# Substitutions in a helical minibinder against a DUF5615 protein

The target, a DUF5615 domain-containing protein from Solibacteraceae: MRRVLIDECINPRLAALLRLSMPDFSVETVRELGWTGEKDHVLVYRIRGRFEVFLTIDKGFEFEHDIENLPFGIVVLKTLNNQMSSYERLLADLVQQIECVCPGLVVHVTDPKC

The starting binder, a 64-residue minibinder: SMIPRLGRRERAITRRIQAVERAAGGPKNLSRAARKERAKLRRERAKVHRRLMRVLRKRLAEQQ

In silico complex, binder last:
């Protein structure tokens, strides 16, 4: 079972959508865990050994860390906006990448309307 | 179980579209027959997507 962590800036409606789309996965959010506002290195430390996938909107995250040595994969999400229609358009690609991303890799999922 | 099933079907159609494009040597190299097949697959995918979104929206509304 893959354990997915969703970054704090992502609309919590996406977590609900992913839980319905991937019922065999564990989906948690930074906000739900009380980790809001943590520095990146603290967040990375807490993710290790607990989550296999980190979903974020922060394009800079992959350039600020030694990604190849992390024991989890990163999915970088780019939406047109935080509306449900944006999430609906990219959902299929997002589910695919969450299922497939390997440790130490970064993949990008972009709203086709961007 | 309907939501994951529809999701898998949508993704399977995407893989079929990709296979058509690979066989042609890229998405810009399709013959007329291959473009017709891709268009048919895209229409079917759109139907599956709309059905999936309707079910997802209903289920989310029930959770509130």
């Amino acid at each position: 079972m893959r354990r997915v962590l969703i970054d704090e800036c992502i609309n919590p409606r996406l977590a609900a959508l992913l839980r319905l789309s991937m019922p065999d996965f564990s989906v948690e959010t930074v906000r739900e865990l009380g980790w809001t506002g943590e520095k990146d290195h603290v967040l990375v430390y807490r993710i290790r050994g607990r989550f296999e996938v980190f979903l974020t909107i922060d394009k800079g995250f992959e350039f600020e860390h030694d990604i190849e040595n992390l024991p989890f994969g990163i999915v970088v999400l780019k939406t047109l906006n935080n509306q449900m229609s944006s999430y609906e358009r990219l959902l299929a690609d997002l589910v695919q990448q969450i299922e497939c991303v390997c440790p130490g890799l970064v993949v990008h999922v972009t709203d086709p309307k961007c | 179980s309907m939501i994951p099933r529809l999701g898998r079907r949508e993704r399977a159609i995407t893989r079929r579209i990709q296979a058509v494009e690979r066989a042609a040597g890229g998405p810009k190299n399709l013959s007329r027959a291959a473009r017709k097949e891709r268009a048919k697959l895209r229409r079917e995918r759109a139907k599956v997507h709309r059905r999936l979104m309707r079910v997802l929206r209903k289920r989310l509304a029930e959770q509130q």

The site lay mainly on two helical stretches of the target. One offered the nonpolar Ala16, Leu17 and Leu20, with Pro23 in the following loop; the other ran from Glu88 to Glu99, mixing charged, polar and nonpolar side chains. The binder met this surface with two helices.

All structures and effects here are computed predictions, plausible but untested by experiment. Each round altered the running best, initially the starting binder, and was compared with it.

## Round 1: L56V and R59M

In the binder's second helix, Leu56 packed against the target's Leu17 and Leu20, and Arg59 against Leu20. Predicted affinity fell sharply with the two substitutions. Met59 still touched Leu20, but Val56 reached only Leu17. Shortening this nonpolar side chain may have loosened the packing, although neither substitution was tested alone.

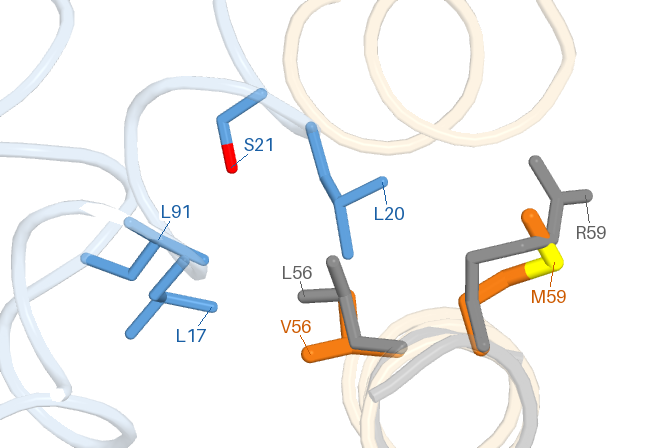
L56V and R59M near target Leu17 and Leu20, with old side chains gray, new ones orange and target residues blue. In every panel, a dashed line is a polar contact in that particular model; some don't hold up in repeat predictions, and the text doesn't count them.

## Round 2: E10K and R15E

This pair reversed two charges in the first helix, where Glu10 rested on the target's Ala92 and Arg15 had no steady partner. Predicted affinity was far lower, and the binder could not be placed reliably. Either reversal might have upset the charge match with the target.

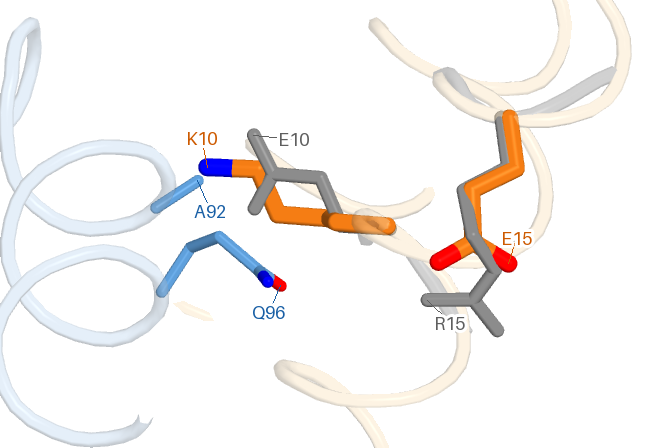
E10K and R15E overlaid on the earlier pose, with target Ala92 and Gln96.

## Round 3: Q63I

Gln63, near the binder's C-terminus, only grazed the target's Ala16 and Leu20. Isoleucine left predicted affinity essentially unchanged, and glutamine stayed. Ile63 made no lasting contact, so it probably lay too far out to exploit the nonpolar patch.

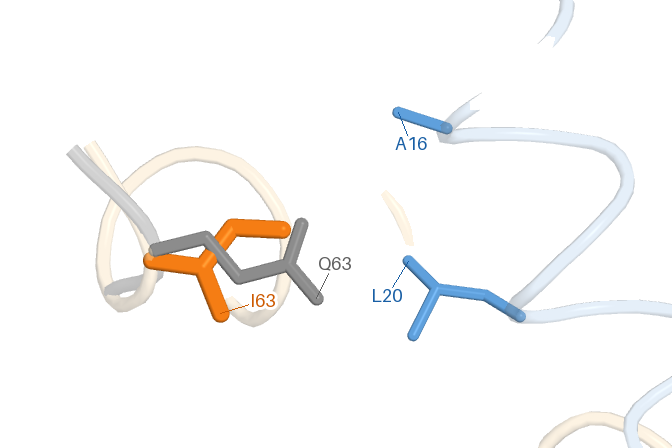
Q63I with target Ala16 and Leu20.

## Round 4: R59I

Here the binder's Arg59, which lay against target Leu20, was replaced on its own. Predicted affinity fell. Ile59 also packed against Leu20, so the contacts did not explain the loss. A branched, nonpolar side chain may have been a poor fit for a partly exposed position.

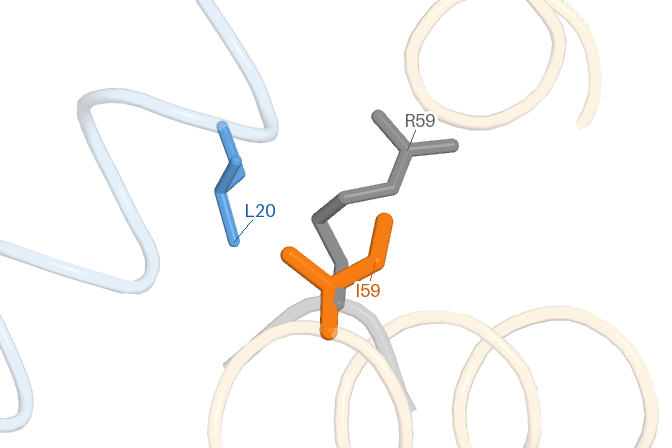
R59I beside target Leu20.

## Round 5: P4V and R57H

The binder's Pro4 touched target Pro23, and its Arg57 formed a salt bridge with target Glu88. Predicted affinity rose, and this variant became the running best. Val4 kept the Pro23 contact, while His57 both hydrogen-bonded to Glu88 and packed against it. The gain came even though binder Arg11 lost its salt bridge to target Glu99. A snugger fit at either substituted position could have been responsible.

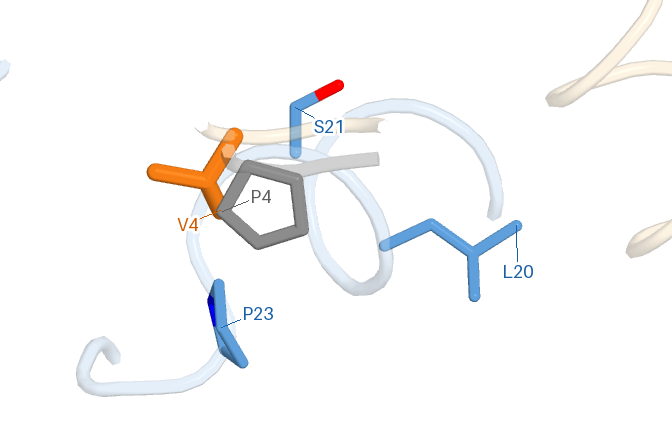
P4V with target Leu20, Ser21 and Pro23.

## Round 6: L60W and Q63Y

Two aromatic residues entered the end of the second helix, where Leu60 packed against the target's Ala16 and Leu20 and Gln63 brushed Leu20. The result was a much lower predicted affinity, with no dependable binding arrangement. Tryptophan may have been too bulky for leucine's place, but tyrosine could have contributed too.

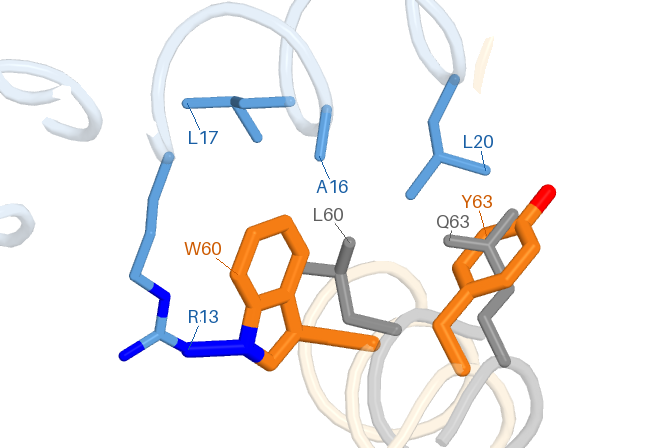
L60W and Q63Y near target Ala16, Leu17 and Leu20.

## Round 7: R11A

Arg11 in the first helix lay across the target's Ala92 and Gln96. With alanine there, predicted affinity was higher, and the substitution was carried forward. Ala11 still touched Gln96, and binder Arg15, one turn along, gained a hydrogen bond to that residue. Removing a long side chain that had already lost its salt bridge probably let the helix settle more comfortably.

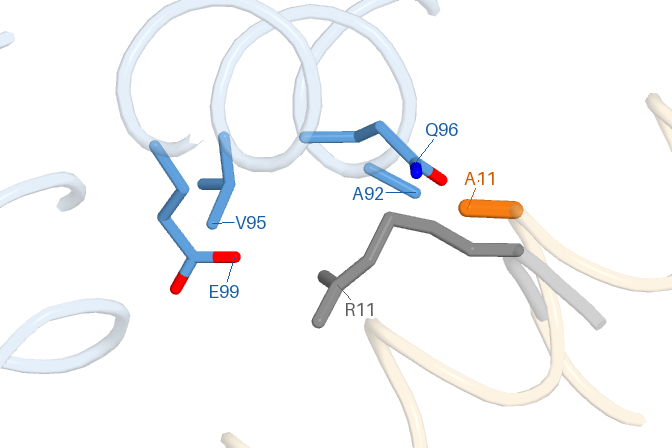
R11A with target Ala92, Val95, Gln96 and Glu99.

## Round 8: R15A

This substitution trimmed the binder's Arg15, which now hydrogen-bonded to and packed against target Gln96. Predicted affinity hardly moved, and arginine was retained. Ala15 had no stable contact, suggesting that the hydrogen bond was worth little, as is common where water can replace a polar partner.

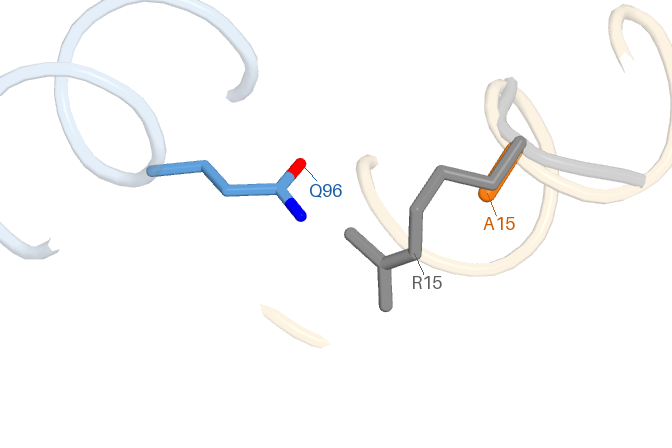
R15A beside target Gln96.

## Round 9: R59S

Serine replaced the much longer Arg59, the binder residue resting on target Leu20. Predicted affinity stayed about level, so the running best stood. Ser59 still touched Leu20, and elsewhere binder Thr14 gained a hydrogen bond to target Asp93. Position 59 apparently required neither length nor positive charge.

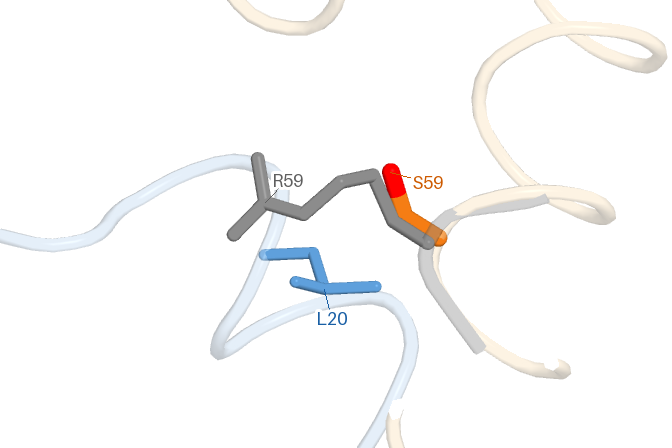
R59S beside target Leu20.

## Round 10: R59P

The same arginine, still packed against target Leu20, was exchanged for proline. Predicted affinity fell steeply, and the model found no convincing placement. Proline lacks the backbone NH needed for helical hydrogen bonding, so it likely distorted the segment carrying the binder's Leu56 and Leu60.

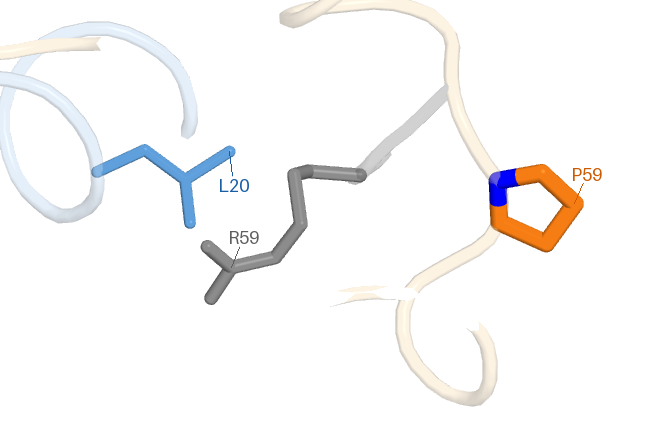
R59P overlaid on the earlier pose, with target Leu20.

## Round 11: Q18R and R59K

The binder's Gln18 had no regular target contact, while its Arg59 lay against target Leu20. Together the substitutions gave a higher predicted affinity and a new running best. Arg18 formed a salt bridge with target Asp93, and Lys59 preserved the Leu20 contact. The added charge pair was the likelier source of the gain, though no variant isolated it.

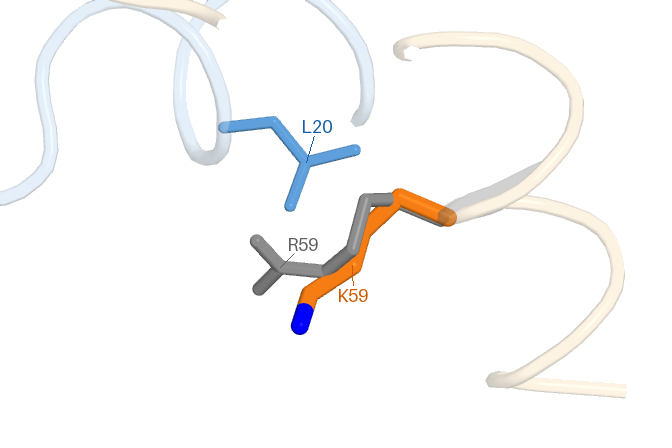
R59K beside target Leu20.

## Round 12: R8Q and A11G

By this stage, the binder's Arg8 formed a salt bridge with target Glu99, and its Ala11 packed against target Gln96. Replacing both made predicted affinity far lower. Gln8 had no steady partner, and Gly11 only skimmed target Ala92. The lost charge pair, the lost packing and glycine's tendency to destabilize helices could each have played a part.

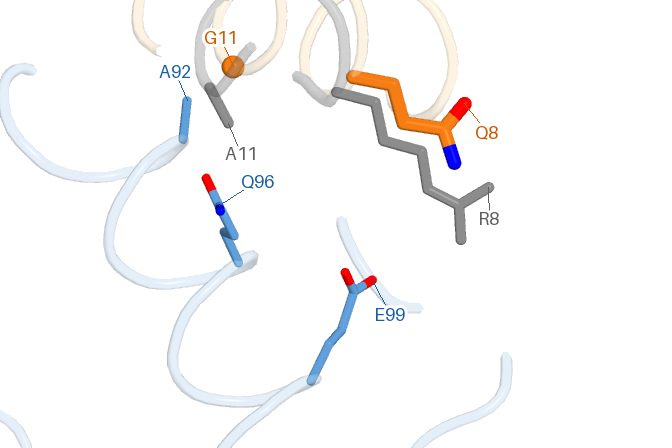
R8Q and A11G with target Ala92, Gln96 and Glu99.

## Round 13: G7M

Gly7 in the binder made only glancing contact with target Ala92. Predicted affinity fell a long way when methionine took its place. Met7 reached the target's Ser21, Leu91, Ala92 and Val95, but binder Ile3 lost its contact with target Ser21, and binder Val4 left target Pro23. The new side chain probably acted as a wedge, gaining contacts while displacing the binder's N-terminal end.

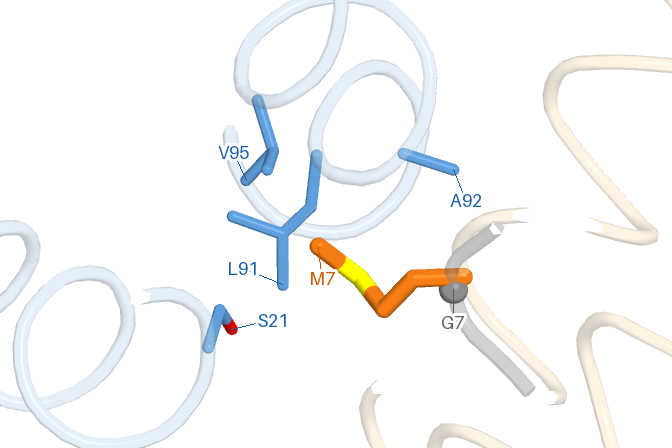
G7M among target Ser21, Leu91, Ala92 and Val95.

## Round 14: E10Q and R15Y

The binder's Glu10 packed against target Ala92, and its Arg15 hydrogen-bonded to target Gln96. Predicted affinity was lower with both charges removed. Gln10 kept the Ala92 contact, whereas Tyr15 found no lasting partner. Since alanine had been tolerated at position 15, suspicion fell on the missing negative charge at position 10, although tyrosine may have carried its own cost.

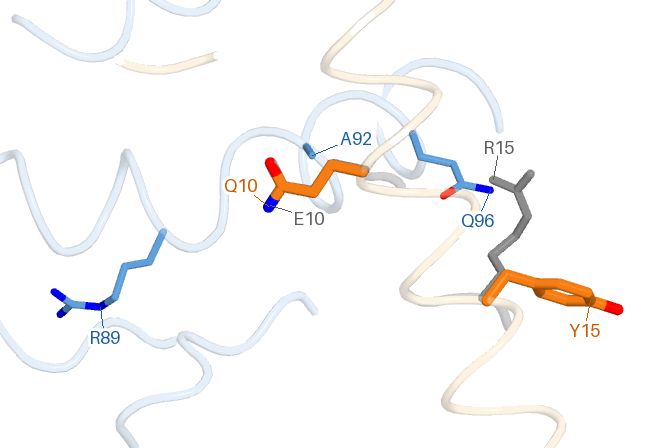
E10Q and R15Y with target Arg89, Ala92 and Gln96.

## Round 15: E10R

This time only Glu10, the binder residue against target Ala92, was changed. A large fall in predicted affinity followed, and the binder's position became uncertain. Every variant lacking Glu10 had fared worse, which suggested that its charge mattered. The nearby target Arg89 might favor an acid and repel a base, although no salt bridge to Glu10 was seen.

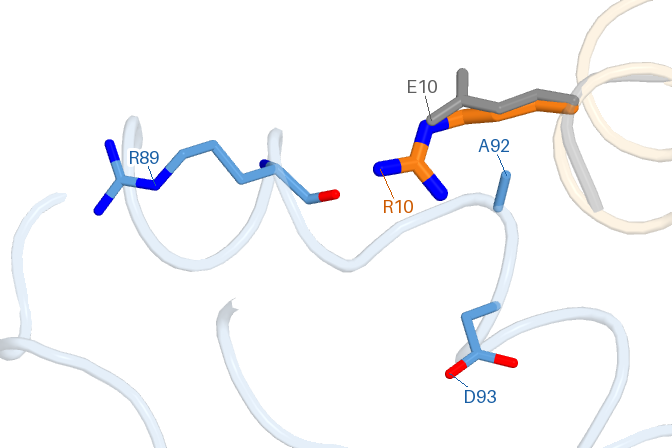
E10R overlaid on the earlier pose, with target Arg89, Ala92 and Asp93.

## Round 16: H57N and K59F

In the second helix, His57 hydrogen-bonded to target Glu88 and Lys59 packed against target Leu20. Predicted affinity came out much lower, with no trustworthy model of the complex. Asparagine may have been too short to reach Glu88, or phenylalanine ill-suited to position 59; the pair could not be separated.

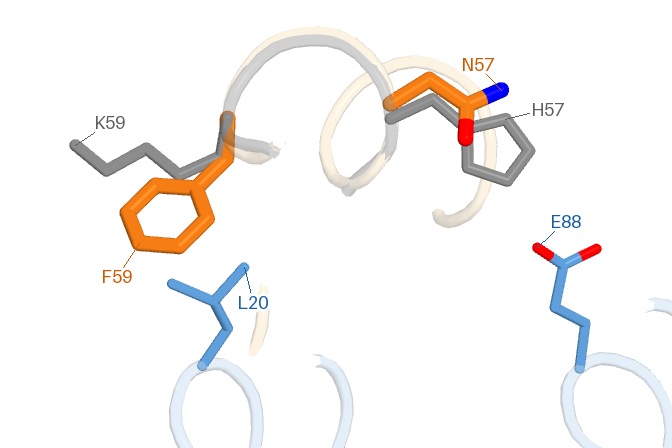
H57N and K59F overlaid on the earlier pose, with target Leu20 and Glu88.

## The final design

The best design overall came from round 11 and carried P4V, R11A, Q18R, R57H and R59K. Its predicted affinity was far higher than the starting binder's, and its interface was modelled with confidence.

Final sequence: SMIVRLGRREAAITRRIRAVERAAGGPKNLSRAARKERAKLRRERAKVHRRLMRVLHKKLAEQQ

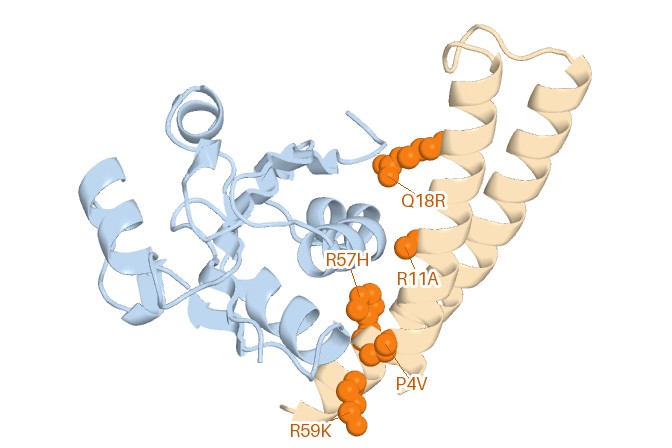
The final complex, with the target pale blue, the binder pale orange and the side chains that differ from the start as orange spheres.

## What this target wants from a binder

The predictions favor moderately sized nonpolar side chains around the target's Leu17, Leu20 and Pro23, supplied by binder Ile3, Val4, Leu56 and Leu60. Along the target's other helical stretch, they favor complementary polar groups: binder Arg8 for Glu99, Arg18 for Asp93 and His57 for Glu88. Much of this evidence came from paired substitutions, so individual contributions remain uncertain.

In the binder's first helix, the predictions favor glycine at position 7, glutamate at 10 and alanine at 11. Positions 15 and 63 each accepted a quite different side chain, and position 59 accepted arginine, lysine or serine. The clearest things to avoid are bulk at 7, positive charge at 10, and proline or isoleucine at 59. Shortening Leu56 or placing aromatics near the binder's C-terminus also looked unfavorable, though only in combined substitutions.